The target is a bacterial protein containing a DUF86 domain. The site addressed here is a largely helical surface with adjoining loops, and the binder is an antibody Fv.

Target sequence: MELLQKLKLLEENISILENIKEHVKLEDITANKRYEWELRYGLFESIQIIIDVSCKVTSYYNLGNPKNYRECIELLGKFNYINASHIKKYISMIGLRNLLIHEYATIDSEKLYDFLNSIDDFKNFIEEIRSNI

Starting design: VH: QVQLQQSGPELVRPGVSVKISCKGSGHTEDDAGSHWVRQSHVKSLEWIGVIAEDLDYINYNQRFKGKATMTVDKSSSTAYLELARLTSEDSAIYYCSRELEENDEKTAYWGQGTTLTVSS VL: DIMLTQSPLSLPVSLGDQASISCRSSQGLLDPNGYSFLEWYLQKPGQSPKLLIYKDSNRASGVPDRFSGSGSGTDFILKISRVEAEDLGVYYCFQIFDKTATFGGGTKLEIK

Here is the predicted structure of the unmutated complex.
Amino acid sequence: MELLQKLKLLEENISILENIKEHVKLEDITANKRYEWELRYGLFESIQIIIDVSCKVTSYYNLGNPKNYRECIELLGKFNYINASHIKKYISMIGLRNLLIHEYATIDSEKLYDFLNSIDDFKNFIEEIRSNI
Amino acid sequence: QVQLQQSGPELVRPGVSVKISCKGSGHTEDDAGSHWVRQSHVKSLEWIGVIAEDLDYINYNQRFKGKATMTVDKSSSTAYLELARLTSEDSAIYYCSRELEENDEKTAYWGQGTTLTVSS
Amino acid sequence: DIMLTQSPLSLPVSLGDQASISCRSSQGLLDPNGYSFLEWYLQKPGQSPKLLIYKDSNRASGVPDRFSGSGSGTDFILKISRVEAEDLGVYYCFQIFDKTATFGGGTKLEIK
């Protein structure tokens, strides 16, 4: 029940990110700090939800004792809650999250805009979790 | 856990290139990338750049563009720093580092350093 | 580039003393979420730098609670409540807020 609420929040974030991808151009990101903040936070929050869900599913089904976010995702793949072939992609989202919050201003606007391509991975995660919980 | 092992010391003549390696014993997909830093007696610590190949992201300090080239071999968990057209000003200790956040705590891992001496 | 200026350059102390090290940034390091992108490192002789503090006030994994950081966007302080022998070495501040990361010049913590 609580997991489904988090997945719904992730779907809402994905809808916002899709709207940005469709209607906000790169020059708008460059020219307007508010668009840049919305994009950064939208990406960050979506990944944070994925991490939270991964570790909650691991705990709820007693899949192991993960020591970090990466191990939460690995356990989900090991026990078939997500597609094992997607594990590396989902782990790389942790790297993106860390890049967004630790190197906040070093990412140029073109590269930041390219991270919208992660939307498909966010959708895959939702579908895989829902199919297996 | 991540452990970073760098290649050994280099003594080279001016004008050549050198390639320094930094091999990790862990994964790289969940960190903020591999950083390169150098330390000399004159300038102390200087940041060279960061590479996060899984994210197709690379950022060089402007002062090292054209001098330094960072690459990653994911199959061996090894980051590389190539330095071109070496001069005595490039003599320094070169470090690689990776940052990882675990359970809402940040950890940084540093290689042992690679001493580069460019003879005159 | 963002310039980081540390003071003092050398800080002689007795063991058990409180120590304070200052780092001033040429521009603000505060993001919209209220995080200051400043880090503190300790480098002991013959060793690689070791992360102590990130985002101006968060201790890195395994760092004792006698280390604390604080800051106000451009002015940052690292405090050591009770200096121990293993705390001796050179302290560097570091920022990666703008496109080019930079280090401060260092502060040597040494015995009187």

Binder residues are marked HC (heavy chain) or LC (light chain) and numbered sequentially along each chain; unmarked residues are the target's. All structures and binding effects described here come from computation, not experiment. Each candidate is made from, and compared with, the best design so far, called the incumbent.

## Candidate 1

This candidate has asparagine in place of LC Tyr54, arginine in place of LC Lys55 and aspartate in place of LC Phe97. The tyrosine packs against His102, the lysine grazes Ile101 and His102, and the phenylalanine grazes Thr106. The candidate ranks lower and cannot be placed reliably on the target. Removing two aromatic rings may contribute.

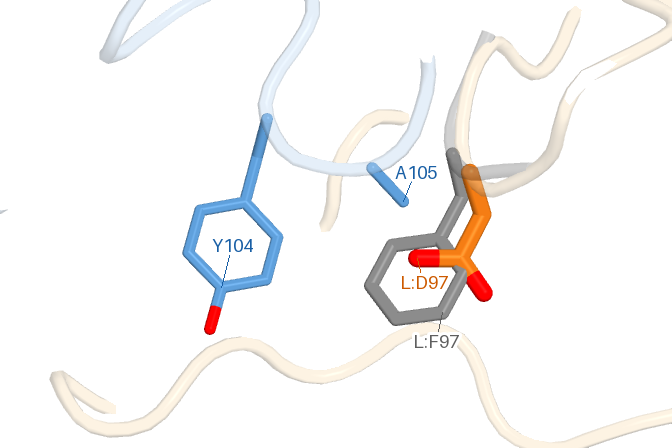
Aspartate in place of LC Phe97, overlaid on the earlier pose near Tyr104 and Ala105, with the old side chain gray, the new one orange and target residues blue. The close-ups each come from a single predicted structure, whose polar contacts are dashed; some don't hold up in repeat predictions, and the text doesn't count them.

## Candidate 2

Valine replaces HC Ala32, which rests against Asn98; aspartate replaces HC Glu102, which lies on Asn68; and leucine replaces LC Phe97, near Thr106. The set is predicted to impair binding. No dependable pose emerges to show why.

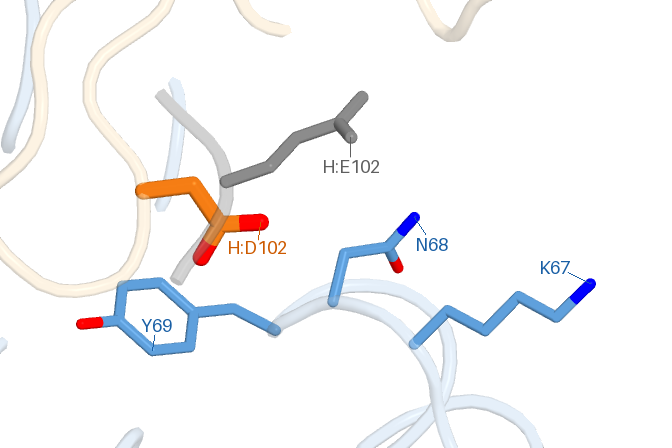
Aspartate in place of HC Glu102, with Lys67, Asn68 and Tyr69.

## Candidate 3

Glutamine takes the place of HC His27, isoleucine of HC Asp30 and tyrosine of LC Lys55. The histidine packs on Arg70, the aspartate meets Ile94 and makes a backbone hydrogen bond to Asn98, and the lysine skims Ile101 and His102. The result is inferior by the score, and its uncertain pose leaves the cause open.

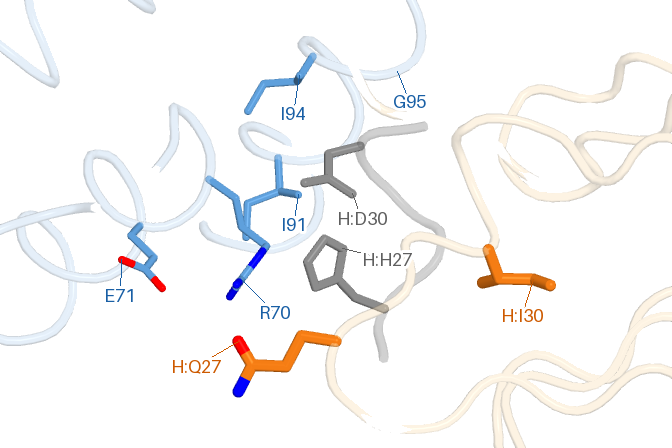
Glutamine in place of HC His27 and isoleucine in place of HC Asp30, overlaid on the earlier pose near Arg70, Ile94 and Gly95.

## Candidate 4

The sole replacement is lysine in place of LC Pro32, which lies against Trp37. It is predicted to diminish binding, and no reliable pose is found. Proline plausibly suits this spot because its ring can stack on tryptophan while stiffening the loop; a flexible lysine supplies no such ring.

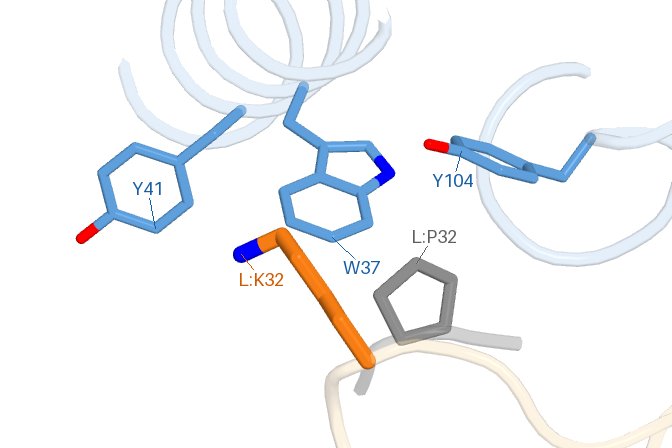
Lysine in place of LC Pro32, with Trp37, Tyr41 and Tyr104.

## Candidate 5

Glycine replaces HC Glu29, which brushes Ile91, Ser92 and Gly95, and proline replaces HC Ala32, beside Asn98. The pair ranks below the incumbent. Its placement is unresolved, though both replacements could alter the backbone of CDR-H1.

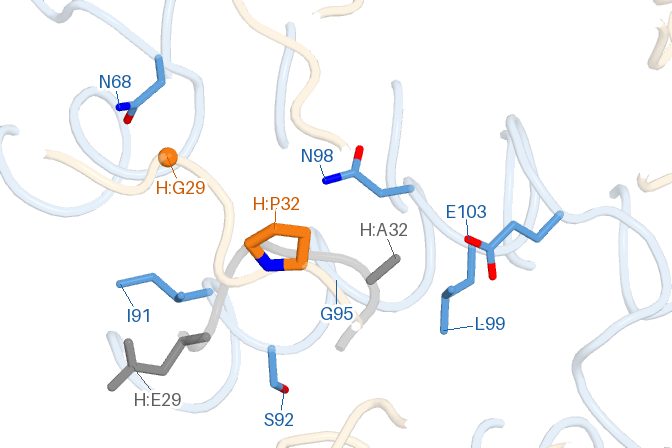
Proline in place of HC Ala32 and glycine in place of HC Glu29, with Ile91, Ser92, Gly95 and Asn98.

## Candidate 6

Here proline stands in place of HC Glu29, leucine of HC Tyr57 and asparagine of LC Pro32. The glutamate lightly touches Ile91, Ser92 and Gly95, and the original proline meets Trp37. The tyrosine packs against Leu99, Ile107 and Lys111 and hydrogen-bonds to the Thr106 backbone. Predicted binding is impaired, with no trustworthy pose. Losing LC Pro32, already costly alone, may be part of the reason.

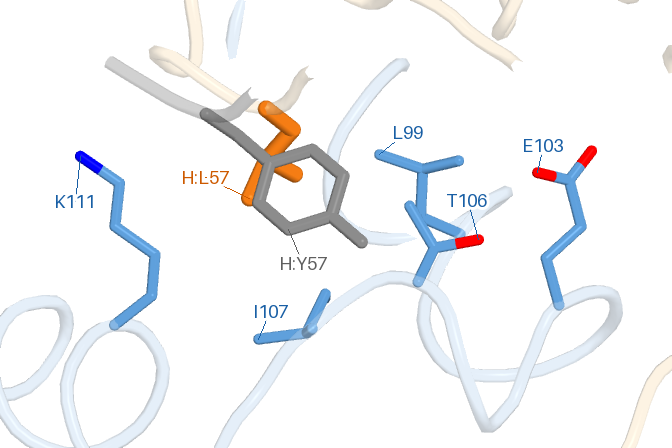
Leucine in place of HC Tyr57, with Leu99, Thr106, Ile107 and Lys111.

## Candidate 7

The only change is tyrosine in place of HC Glu99, which has no consistent target contact. This is predicted to boost binding, and the candidate becomes the incumbent. The tyrosine packs on His102, suggesting that an aromatic ring reaches surface the glutamate left unused. HC Glu102 also gains a hydrogen bond to the Tyr69 backbone, while LC Ile96 loses its packing on Glu103.

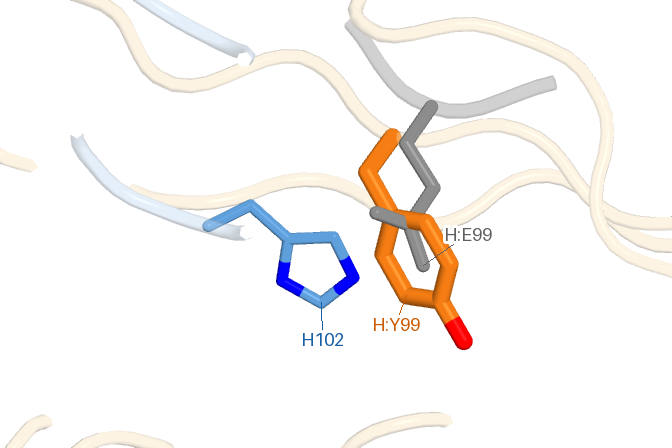
Tyrosine in place of HC Glu99, with His102.

## Candidate 8

Glutamate replaces HC His27, threonine replaces HC Asn59 and glutamate replaces HC Asn103. In the incumbent, the histidine packs on and hydrogen-bonds to Arg70, HC Asn59 grazes Thr106, and HC Asn103 makes a backbone hydrogen bond to Tyr69. The candidate is far inferior by the score and lacks a credible pose. Added negative charge near Glu71 and Glu74 is one possible cause.

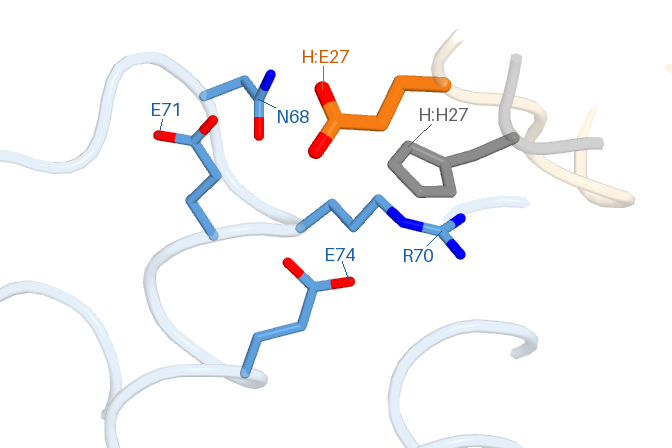
Glutamate in place of HC His27, overlaid on the earlier pose near Arg70, Glu71 and Glu74.

## Candidate 9

Methionine replaces HC Leu55, which nestles against Leu96, Leu99 and Phe115 and makes a backbone hydrogen bond to Lys111. Asparagine replaces HC Asp104, which has no steady partner, and tyrosine replaces LC Phe97, now against Ala105. Together they rank lower, with the pose undetermined. Branched leucine may fit its hydrophobic patch better than methionine, but that change is not tested alone.

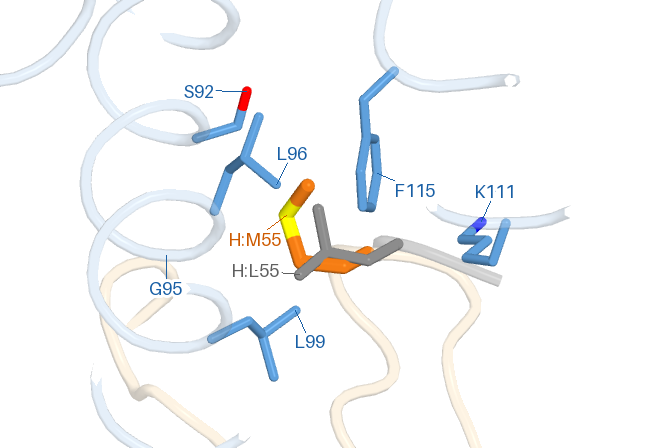
Methionine in place of HC Leu55, with Leu96, Leu99, Lys111 and Phe115.

## Candidate 10

This candidate carries tyrosine in place of HC Asp31, which skims Gly95 and Asn98, and leucine in place of LC Ile96, which packs on Thr106. It is superior by the score, so both replacements are kept. The tyrosine makes the same faint contacts, and the leucine only brushes His102 through Ala105. Elsewhere, HC Glu29 gains a backbone-to-backbone hydrogen bond with Gly95, HC Asp30 leaves Ile94, and HC Lys74 nears the like-charged Lys88. These mixed changes do not clearly explain the gain.

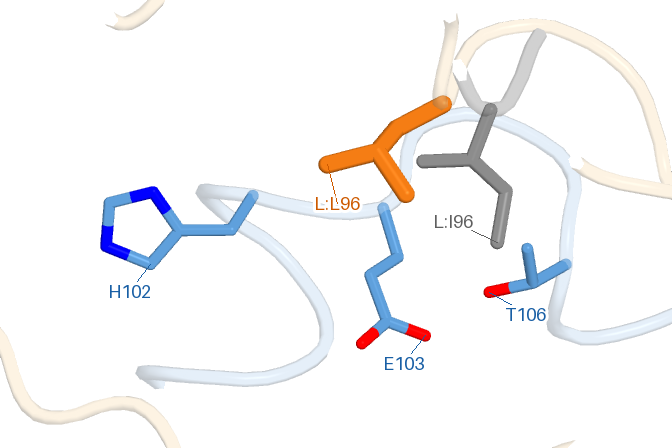
Leucine in place of LC Ile96, with His102, Glu103 and Thr106.

## Candidate 11

Aspartate replaces HC Glu102, which packs on Asn68 and Tyr69 and hydrogen-bonds to the latter's backbone. Serine replaces LC Lys99, which grazes Ala105, Thr106 and Asp108. The pair is predicted to diminish binding. The aspartate keeps the glutamate's contacts, but the serine misses Asp108, and HC Asp30 loses packing on Arg70. Weaker charge attraction at those two places might be responsible.

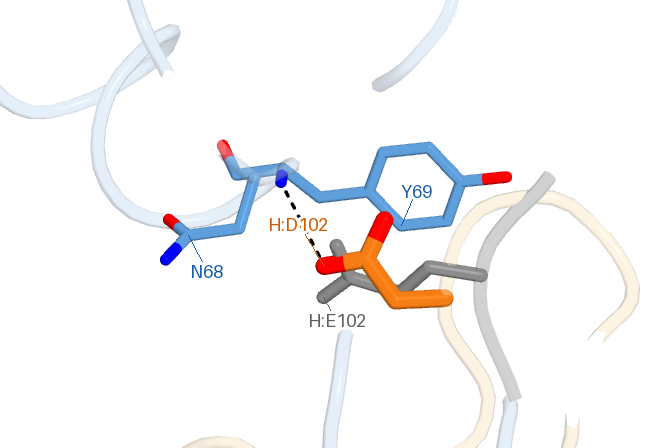
Aspartate in place of HC Glu102, with Asn68 and Tyr69.

## Candidate 12

Isoleucine replaces HC Tyr57, and leucines replace HC Asn103 and LC Phe37. The tyrosine contacts Leu99, Ile107, Lys111 and the Thr106 backbone, the asparagine makes its backbone bond to Tyr69, and the phenylalanine covers His102 and Tyr104. The candidate ranks far lower. The isoleucine retains only Lys111, HC Leu103 merely grazes Tyr69, and LC Leu37 retains only Tyr104. HC Glu29 also loses its Gly95 bond and a salt bridge to Arg70. The combined losses probably account for the drop.

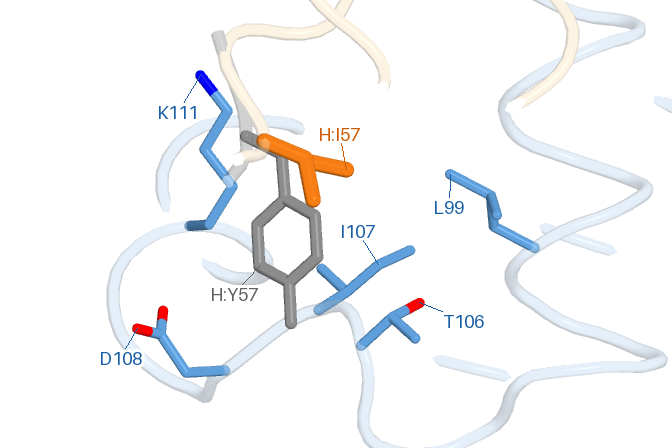
Isoleucine in place of HC Tyr57, with Leu99, Thr106, Ile107 and Lys111.

## Candidate 13

Valine replaces HC Gly33, which has no steady contact, and phenylalanine replaces HC Asp54, which brushes Ser92. Alanine replaces HC Glu101, which packs on His102 and makes a backbone hydrogen bond to Arg97. The trio is predicted to improve binding and is carried forward.

The pose shifts. The valine meets Leu99, the phenylalanine lies over Ser92 and Gly95, and the alanine packs on Gly95 and Asn98, with a backbone hydrogen bond to Asn98. HC Tyr31 gains Arg70 and Ile91, and HC Glu102 hydrogen-bonds to Asn68, while HC His27 and HC Glu29 release Arg70. Closer nonpolar packing along the helix, where Gly95 leaves room, likely outweighs those losses.

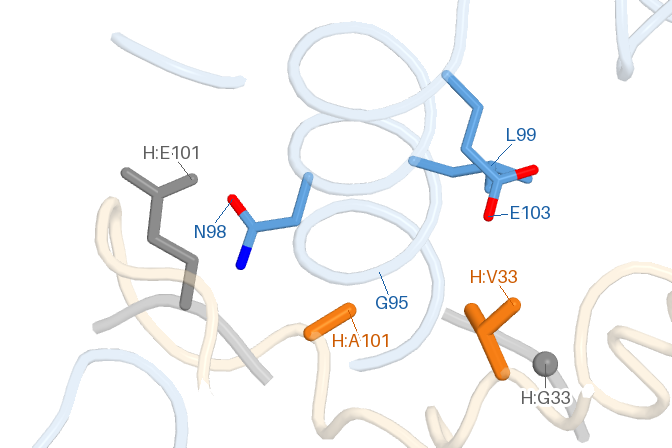
Alanine in place of HC Glu101 and valine in place of HC Gly33, with the old binder overlaid on the new pose near Gly95, Asn98 and Leu99.

## Candidate 14

Leucine replaces LC Asp31, which packs on Tyr104, and isoleucine replaces LC Pro32, which meets Trp37 and Tyr104. By the score, this candidate is inferior. The leucine has no stable contact and the isoleucine keeps only Tyr104, again suggesting that proline's fit against Trp37 matters.

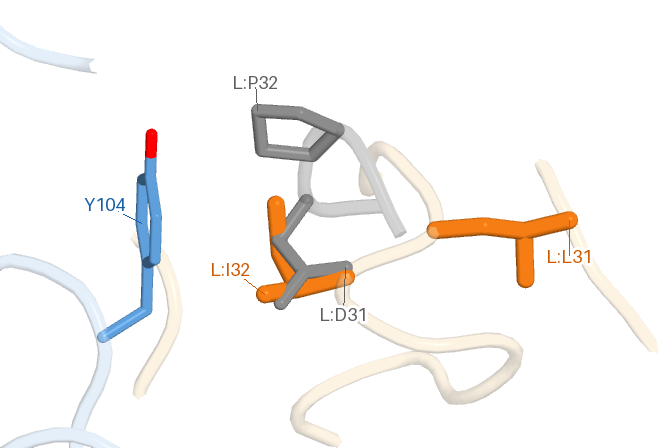
Isoleucine in place of LC Pro32 and leucine in place of LC Asp31, with the old binder overlaid on the new pose near Tyr104.

## Candidate 15

Isoleucine replaces HC Tyr57, which packs on Thr106, Ile107 and Lys111 and hydrogen-bonds to the Thr106 backbone. Phenylalanine replaces LC Asn33, which has no regular contact, and tryptophan replaces LC Asp98, which grazes Ala105 and Thr106. The candidate ranks higher and becomes the incumbent.

The phenylalanine reaches Tyr41, the tryptophan packs on Lys33, and LC Leu96 gains a backbone-to-backbone hydrogen bond with Ala105. The isoleucine keeps only its packing on Thr106 and Lys111, and other contacts to Asn68, Tyr69 and Tyr104 are lost. The new rings may drive the gain; the isoleucine, also present in candidate 12, may simply be tolerated.

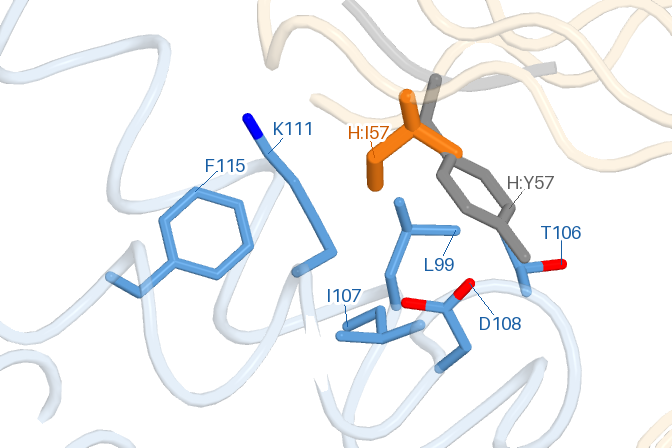
Isoleucine in place of HC Tyr57, with Thr106, Ile107 and Lys111.

## The resulting design

Candidate 15 is the best overall, combining the replacements of candidates 7, 10, 13 and 15. It ranks far above the starting design, and its interface is predicted with confidence.

Final design: VH: QVQLQQSGPELVRPGVSVKISCKGSGHTEDYAVSHWVRQSHVKSLEWIGVIAEFLDIINYNQRFKGKATMTVDKSSSTAYLELARLTSEDSAIYYCSRYLAENDEKTAYWGQGTTLTVSS VL: DIMLTQSPLSLPVSLGDQASISCRSSQGLLDPFGYSFLEWYLQKPGQSPKLLIYKDSNRASGVPDRFSGSGSGTDFILKISRVEAEDLGVYYCFQLFWKTATFGGGTKLEIK

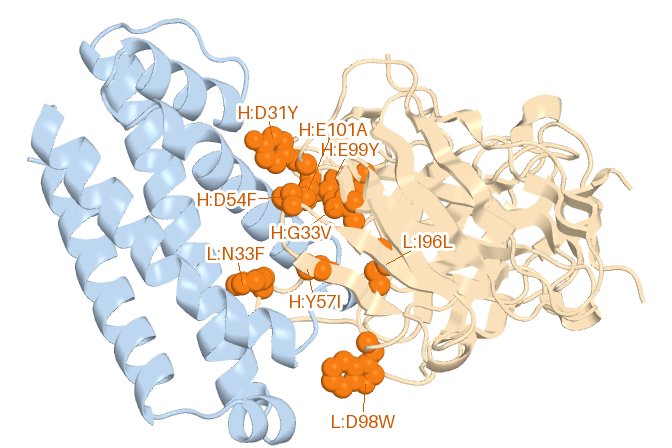
The whole final complex, with the target pale blue, the binder pale orange and side chains that differ from the start as orange spheres.

The predictions favor nonpolar coverage of the helical face from Ile91 to Leu99: aromatic HC Tyr31 and HC Phe54, compact HC Val33 and HC Ala101, and HC Leu55 against Leu96 and Phe115. They favor rings around His102, supplied by HC Tyr99, LC Phe37 and LC Tyr54; HC Tyr99 is the only gain demonstrated alone. At the edge, LC Pro32 suits Trp37, while LC Phe33 and LC Trp98 extend aromatic packing to Tyr41 and Lys33.

Polar contacts complete the modelled interface. Acidic HC Glu102 pairs with Arg70, basic HC Lys106 pairs with Glu103, and backbone hydrogen bonds reach Asn98, Tyr104, Ala105 and Lys111. The predictions most clearly disfavor replacing LC Pro32. With less certainty, since these changes come only in groups, they disfavor removing rings near His102, shortening HC Glu102, and replacing HC Ala32, HC Leu55 or HC Asn103.